Biochemist: How does a small protein grip a site where greasy side chains lie beside charged ones? The target is a type II toxin-antitoxin system PemK/MazF family toxin from a Marinimicrobia bacterium, and the binder is a 67-residue minibinder.

Target: MNCNRWDVVLVKYPFTDPHTIKKRPALVLSTHSIGNNGYAIIMMITTSKATGRNYGDYQLKNWKEAGLLKPSTVKMRFATVNTDIIIKKIGQLQRKDISFLKDIITSFIAH

Starting binder: MEITLEDFAKVMEEFEKEGKKNPTMKDFMKIYEKAFGEPISEDDAFNFVIEIIMNMPKVRRLLRKRR

Backbone model:
């Protein structure tokens, strides 16, 4: 599946269970290919009311416009996944959220 | 773009000299230009930031050796 940076996608979850039927939203940060295998770096998205909020987690301003059904937060956790676990694109982050998140992620290299 | 661990370390050394606690993407782009002597686009700079983060344990180890 072809996806681009800032796409909001639905992924199979958890990544370590090849037989899972559970699906979760995630944010695509980059993609690359090695041979015929496609890979993506993603950040998981949760509802904003979920517990366990950590430093650097980002509450989306425009979650509805991004294709999400509830107020949602991007977790400051990165994973590399095979693109075959990406089910479909459900939206894309809006420019203001992209701008804020770029700066938050960049600030992370100082910590 | 082919980025080496030494490239990451070079950028991080300049970043450490500046001492900014919450650097922005624009701060990073300026630091990149200082370290390599050429400007970088925002998209390429963000790719570089992602690569630093994904390799941070290795980058931090290299920085300790260079001190």
């Amino acid at each position: 599946m072809n996806c681009n940076r800032w796409d909001v996608v639905l992924v199979k979850y958890p990544f370590t269970d090849p037989h899972t039927i559970k699906k979760r939203p995630a944010l695509v940060l980059s993609t690359h290919s090695i041979g015929n295998n496609g890979y993506a770096i993603i950040m998981m998205i949760t509802t904003s009311k979920a517990t366990g909020r950590n430093y650097g987690d980002y509450q989306l301003k425009n979650w509805k416009e991004a294709g999400l059904l509830k107020p949602s937060t991007v977790k400051m956790r990165f994973a590399t996944v095979n693109t075959d676990i990406i089910i479909k694109k459900i939206g894309q982050l809006q420019r203001k959220d992209i701008s804020f998140l770029k700066d938050i992620i960049t600030s992370f290299i100082a910590h | 773009m082919e980025i080496t661990l030494e490239d990451f370390a070079k950028v991080m050394e300049e970043f450490e000299k500046e001492g900014k606690k919450n650097p922005t993407m624009k701060d990073f782009m300026k630091i990149y230009e200082k370290a390599f002597g050429e400007p970088i686009s925002e998209d390429d700079a963000f790719n570089f930031v992602i690569e630093i983060i994904m390799n941070m344990p290795k980058v931090r180890r290299l920085l300790r050796k260079r001190r």

Structural biologist: It must cover nonpolar surface without leaving charges buried and unpaired. The site joins a target helix bearing Lys102, Asp103, Ile105 and Ile109 to strand residues such as Trp6, Ile41 and Phe78, with Arg5 on a loop. All structures and outcomes here are computed, not measured.

Biochemist: With the starting binder as the reference, what about histidine in place of Thr24, asparagine in place of Met25 and tyrosine in place of Val49?

Structural biologist: That variant is predicted to diminish binding sharply. In the reference, loop residue Thr24 and the backbone of Met25, in the second helix, meet the target's Asp103, while Val49, in the third helix, rests on Ile105 and Thr106. Tyrosine may be too bulky there, but no reliable pose emerges to test that.

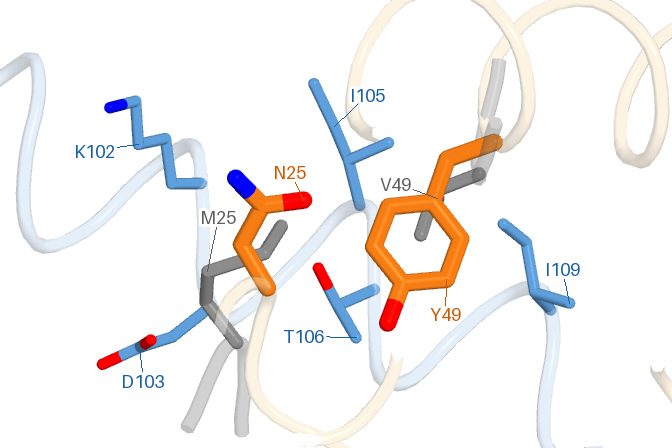
Tyrosine in place of Val49 and asparagine in place of Met25 near Asp103, Ile105 and Thr106, with old side chains gray, new ones orange and target residues blue. Throughout, dashed lines are the polar contacts of just the one model drawn; the text goes by what most predictions agree on, which may be fewer bonds.

Biochemist: Tyrosine in place of Phe15, leucine in place of Pro23 and serine in place of Arg60?

Structural biologist: Together they underperform in silico. Tyr15, in the first helix, keeps the target's Ala110 but loses Ile109, and Ser60 drops arginine's hydrogen bond to the His111 backbone. Those losses may outweigh the new packing of loop residue Leu23 on Thr106 and Ile109.

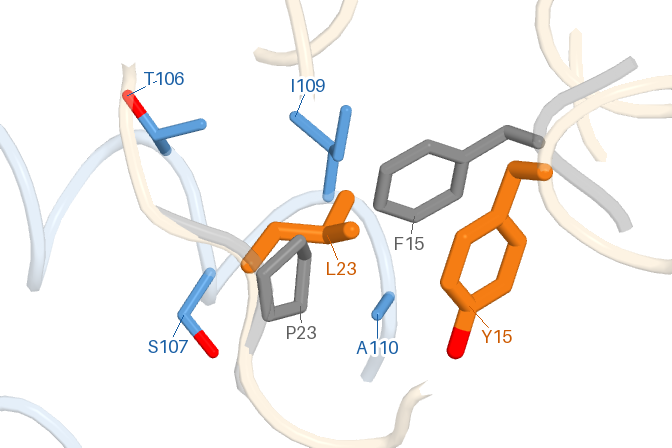
Leucine in place of Pro23 and tyrosine in place of Phe15, with target Thr106, Ser107, Ile109 and Ala110.

Biochemist: Leucine in place of both Lys20 and Phe46?

Structural biologist: The pair is predicted to be harmless, with no gain. Loop position 20 only grazes the target's Ala110 either way. In the third helix, Leu46 keeps Arg5 and Trp6 but gives up Lys102 and Ile105, so the ring's full reach seems dispensable.

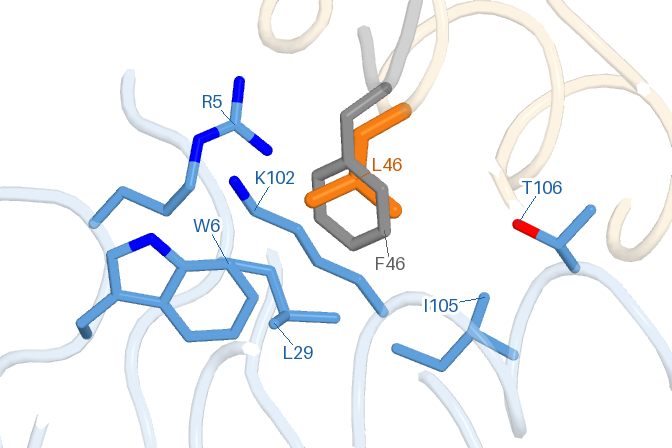
Leucine in place of Phe46, with target Arg5, Trp6, Lys102 and Ile105.

Biochemist: And leucine in place of both Phe15 and Met54?

Structural biologist: Predicted affinity stays about level. Leu15 covers the target's Ile109 and Ala110 as phenylalanine does, suggesting that a nonpolar chain suffices. Leu54, in the third helix, holds Ile41 but lets go of Phe78.

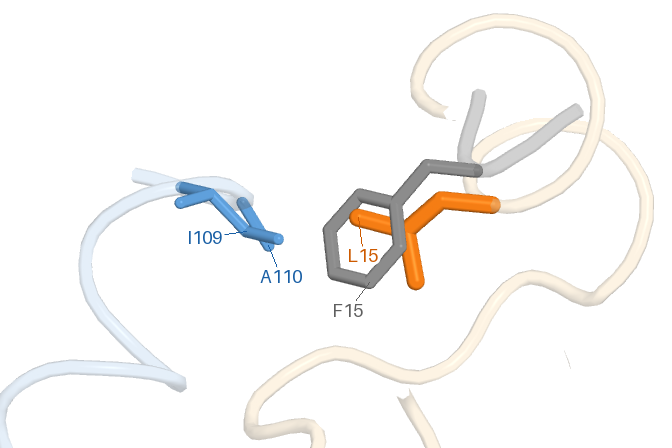
Leucine in place of Phe15, with target Ile109 and Ala110.

Biochemist: What follows from glutamate in place of Thr24 and tyrosine in place of Phe28?

Structural biologist: They are expected to reduce affinity greatly. Glu24 leaves the target's Asp103, perhaps through charge repulsion. Tyr28, in the second helix, keeps Ile109 and adds a hydrogen bond to the Thr106 backbone. Yet binder Pro23 loses its backbone bond to Ser107, and Val49 and Ile53 lose Ile105, suggesting a disturbed fit.

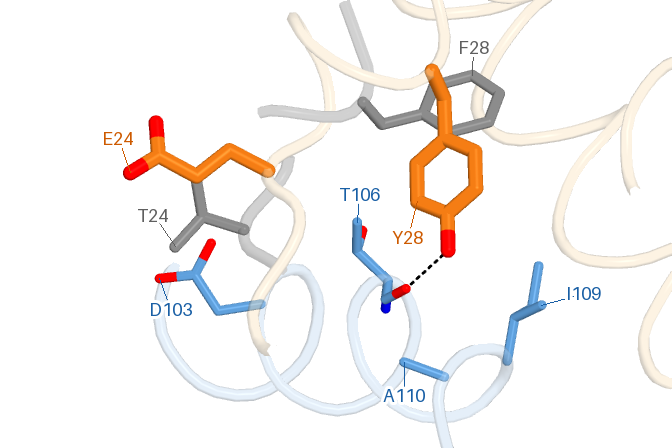
Tyrosine in place of Phe28 and glutamate in place of Thr24, with target Asp103, Thr106 and Ile109.

Biochemist: Glutamate in place of Asp43, with alanine in place of Val49?

Structural biologist: This variant is predicted to be harmful. Glu43, in the third helix, turns a glancing contact with the target's Arg5 into a salt bridge, but Ala49 no longer reaches Ile105 or Thr106. Binder Ile53 loses Ile105 too, so the new ion pair probably cannot repay the lost packing.

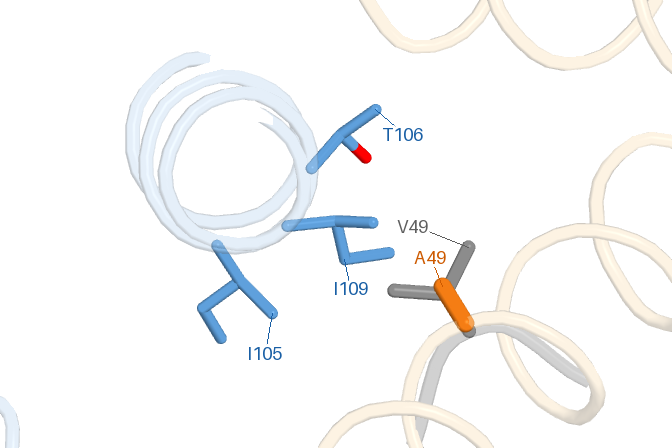
Alanine in place of Val49, with target Ile105, Thr106 and Ile109.

Biochemist: How about tryptophan in place of Phe28, methionine in place of Phe46 and leucine in place of Met54?

Structural biologist: The combination underperforms badly in silico. Met46 retains phenylalanine's partners, Leu54 loses the target's Phe78, and Trp28 touches Thr106 as well as Ile109. Elsewhere the backbone bond to Ser107 disappears, as does Ile53's packing on Ile105. The larger ring may wedge the surfaces apart, though its effect is not isolated.

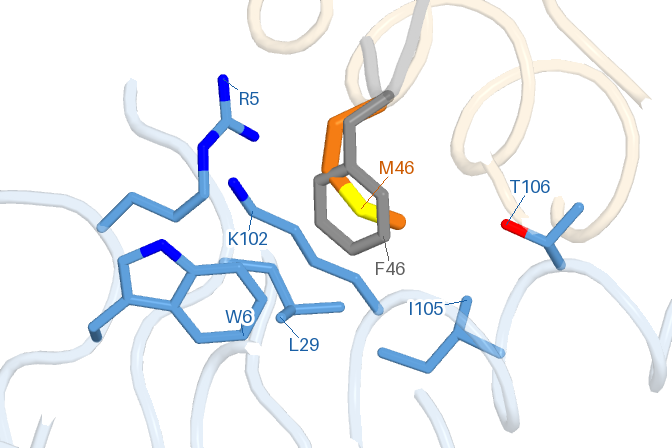
Methionine in place of Phe46, with target Arg5, Trp6, Lys102 and Ile105.

Biochemist: Glycine in place of Glu42 and tyrosine in place of Met56?

Structural biologist: These third-helix changes are predicted to diminish binding. Glycine removes the salt bridge to the target's Lys102 and may loosen the helix, while Tyr56 fails to take over methionine's contact with Ile109. Either could be responsible.

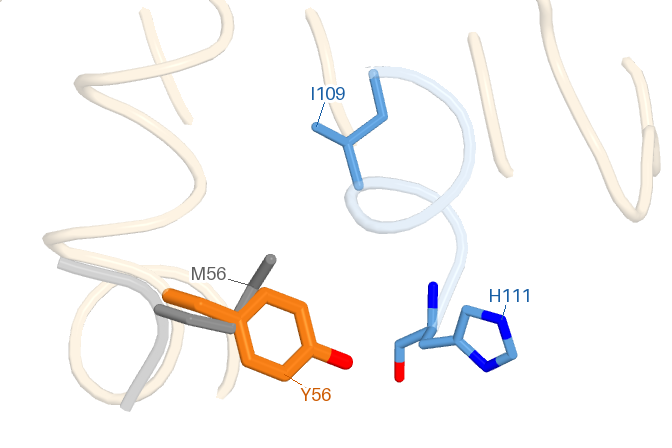
Tyrosine in place of Met56, with target Ile109 and His111.

Biochemist: Aspartate in place of Asn47, with leucine in place of Met54?

Structural biologist: Binding is predicted to be essentially unchanged. On the third helix, asparagine's hydrogen bond to the target's Arg5 becomes a salt bridge, and here Leu54 keeps both Ile41 and Phe78. The added charge may gain little because pairing it means shedding water.

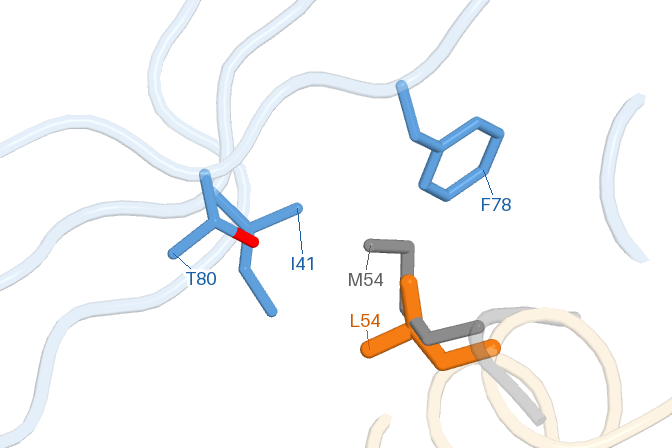
Leucine in place of Met54, with target Ile41, Phe78 and Thr80.

Biochemist: Arginine in place of Phe15 and tyrosine in place of Phe46?

Structural biologist: Affinity is expected to fall. Arg15 keeps the target's Ala110 but loses Ile109. Tyr46 gains packing on Leu29 and a hydrogen bond to its backbone, but leaves Ile105. Both bring polar groups toward nonpolar surface, a plausible cost.

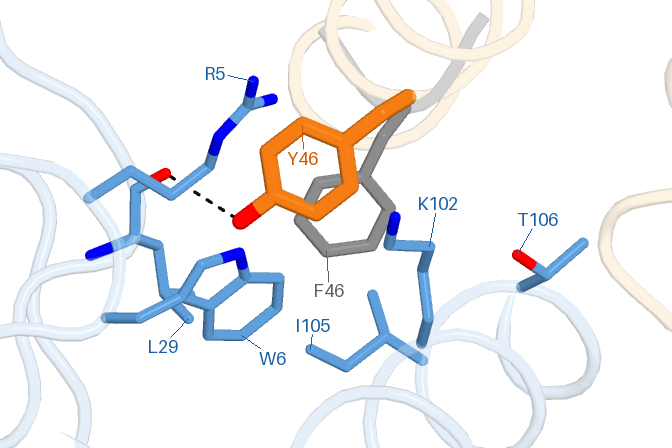
Tyrosine in place of Phe46, with target Arg5, Trp6, Leu29 and Ile105.

Biochemist: Valine in place of Phe15 and glutamate in place of Asp43?

Structural biologist: This variant outperforms the reference in silico and replaces it. Val15 only brushes the target's Ile109 and Ala110, where phenylalanine packs, and Glu43, like aspartate, hardly meets Arg5. The contacts do not explain the gain.

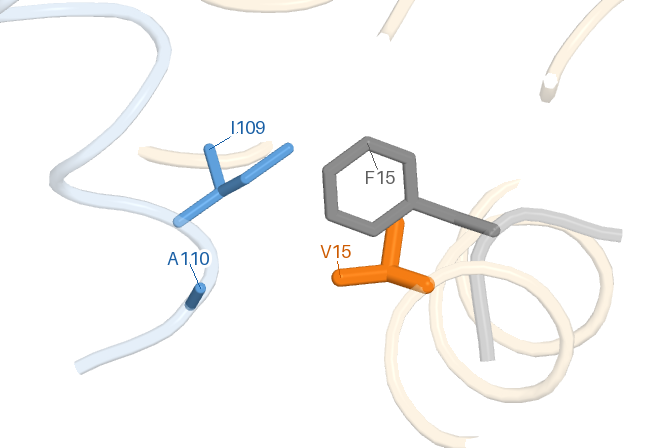
Valine in place of Phe15, with target Ile109 and Ala110.

Biochemist: On that reference, isoleucine in place of Pro23 and leucine in place of Met56?

Structural biologist: They are predicted to be harmless but no help, so the reference stays. Ile23 trades packing on the target's Ser107 and Ala110 for Thr106, still hydrogen bonding to Ser107 through its backbone. Leu56 leaves Ile109 and just skims Phe108. Gains and losses may cancel.

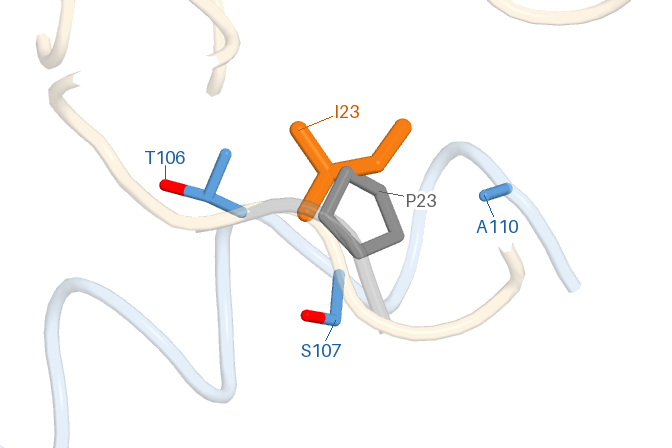
Isoleucine in place of Pro23, with target Thr106, Ser107 and Ala110.

Biochemist: Leucine in place of Lys21, histidine in place of Phe46 and isoleucine in place of Met56?

Structural biologist: That set is predicted to be very harmful. In the reference, loop residue Lys21 bonds through its backbone to the target's His111, Phe46 spans Trp6 and Ile105, and Met56 covers Ile109. Histidine may be too polar for its spot, but the variant has no dependable pose to inspect.

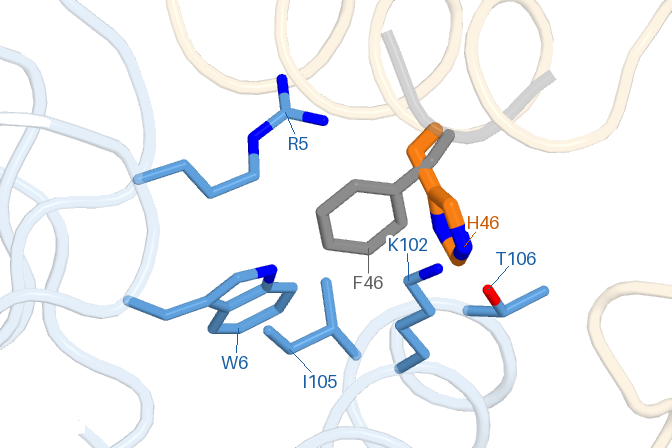
Histidine in place of Phe46, laid onto the earlier design's pose, with target Arg5, Trp6, Lys102 and Ile105.

Biochemist: Lysine in place of Asn22, and isoleucine in place of both Pro23 and Met25?

Structural biologist: The trio is predicted to boost binding and becomes the reference. Loop residue Lys22 forfeits asparagine's hydrogen bonds to the target's Tyr55 and His111. However, Ile23 packs on Thr106 and Ile109, and Ile25 adds packing on Lys102 while keeping the backbone bond to Asp103. Extra nonpolar coverage may explain it, though Ile23 also appears in a neutral variant.

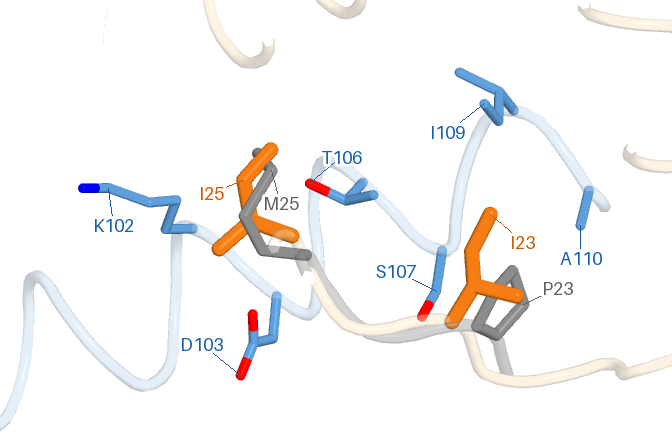
Isoleucine in place of Pro23 and Met25, with target Lys102, Asp103, Thr106 and Ile109.

Biochemist: Glutamate in place of Met12, serine in place of Phe28 and tyrosine in place of Met54?

Structural biologist: A steep drop in affinity is expected. Glu12, in the first helix, and Ser28 both abandon the target's Ile109, while Tyr54 keeps Ile41 but loses Phe78 and Ala79. Uncovering so much nonpolar surface is the likely cost.

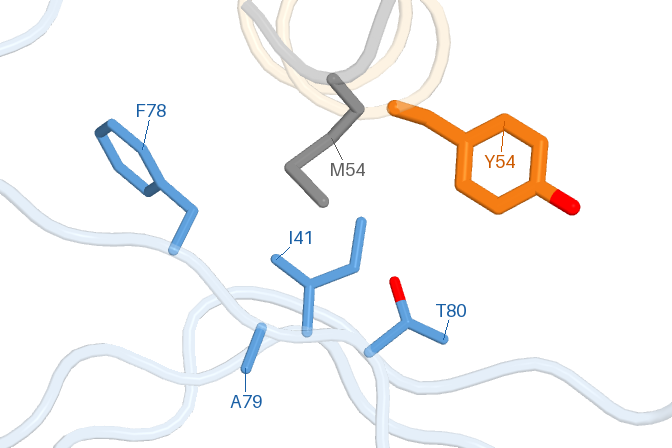
Tyrosine in place of Met54, with target Ile41, Phe78 and Ala79.

Biochemist: Histidine in place of Glu42, serine in place of Glu43 and tyrosine in place of Phe46?

Structural biologist: This variant underperforms heavily in silico. His42 loses the salt bridge to the target's Lys102, and Tyr46 touches only Lys102, leaving Arg5, Trp6 and Ile105. Position 43 remains marginal. Binder Thr24 and Ile25 also release Asp103, so the disruption seems to spread.

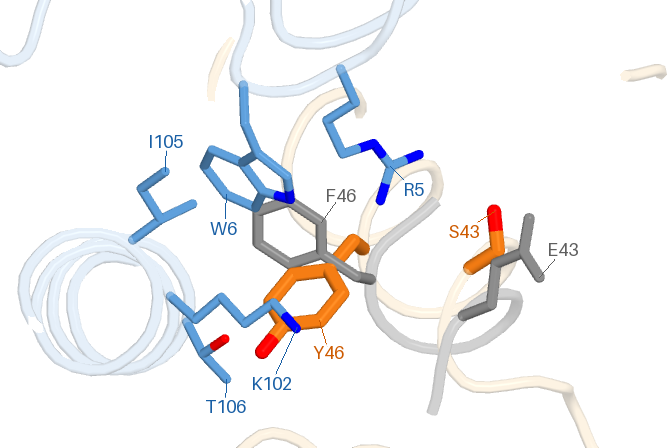
Tyrosine in place of Phe46 and serine in place of Glu43, with target Arg5, Trp6, Lys102 and Ile105.

Biochemist: Which design comes out best overall?

Structural biologist: The one carrying Val15, Lys22, Ile23, Ile25 and Glu43. It outperforms the start in silico, with a confidently modelled interface.

Final binder: MEITLEDFAKVMEEVEKEGKKKITIKDFMKIYEKAFGEPISEEDAFNFVIEIIMNMPKVRRLLRKRR

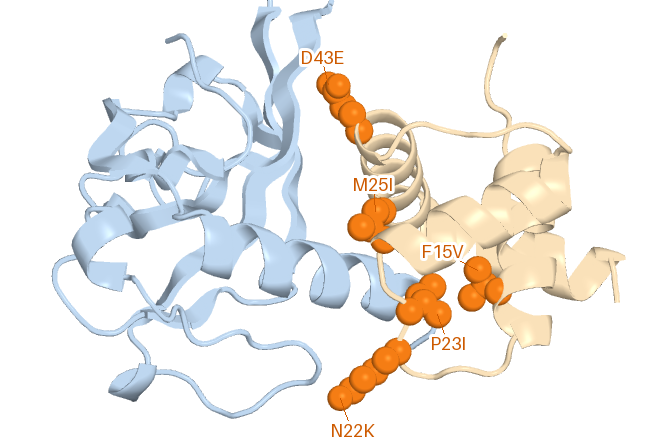
The whole final complex, target pale blue and binder pale orange, with side chains that differ from the start as orange spheres.

Biochemist: So what does this target want?

Structural biologist: The predictions favor nonpolar cover for its helix: binder Met12, Ile23, Phe28, Ile52, Ile53 and Met56 around Ile109, with Val49 on Ile105 and Thr106. Its strands take Ile50 and methionine or leucine at 54. Binder position 46 suits phenylalanine or leucine, and 15 a modest aliphatic chain. Polar support comes from Glu42 on the target's Lys102, asparagine or aspartate at 47 on Arg5, and backbone bonds to Asp103 and Ser107.

Since the changes come in groups, individual blame is uncertain. Still, the predictions argue against resizing 28 or 49, putting polar groups at 12, 15 or 46, removing Glu42, or trading packing for an extra hydrogen bond or salt bridge.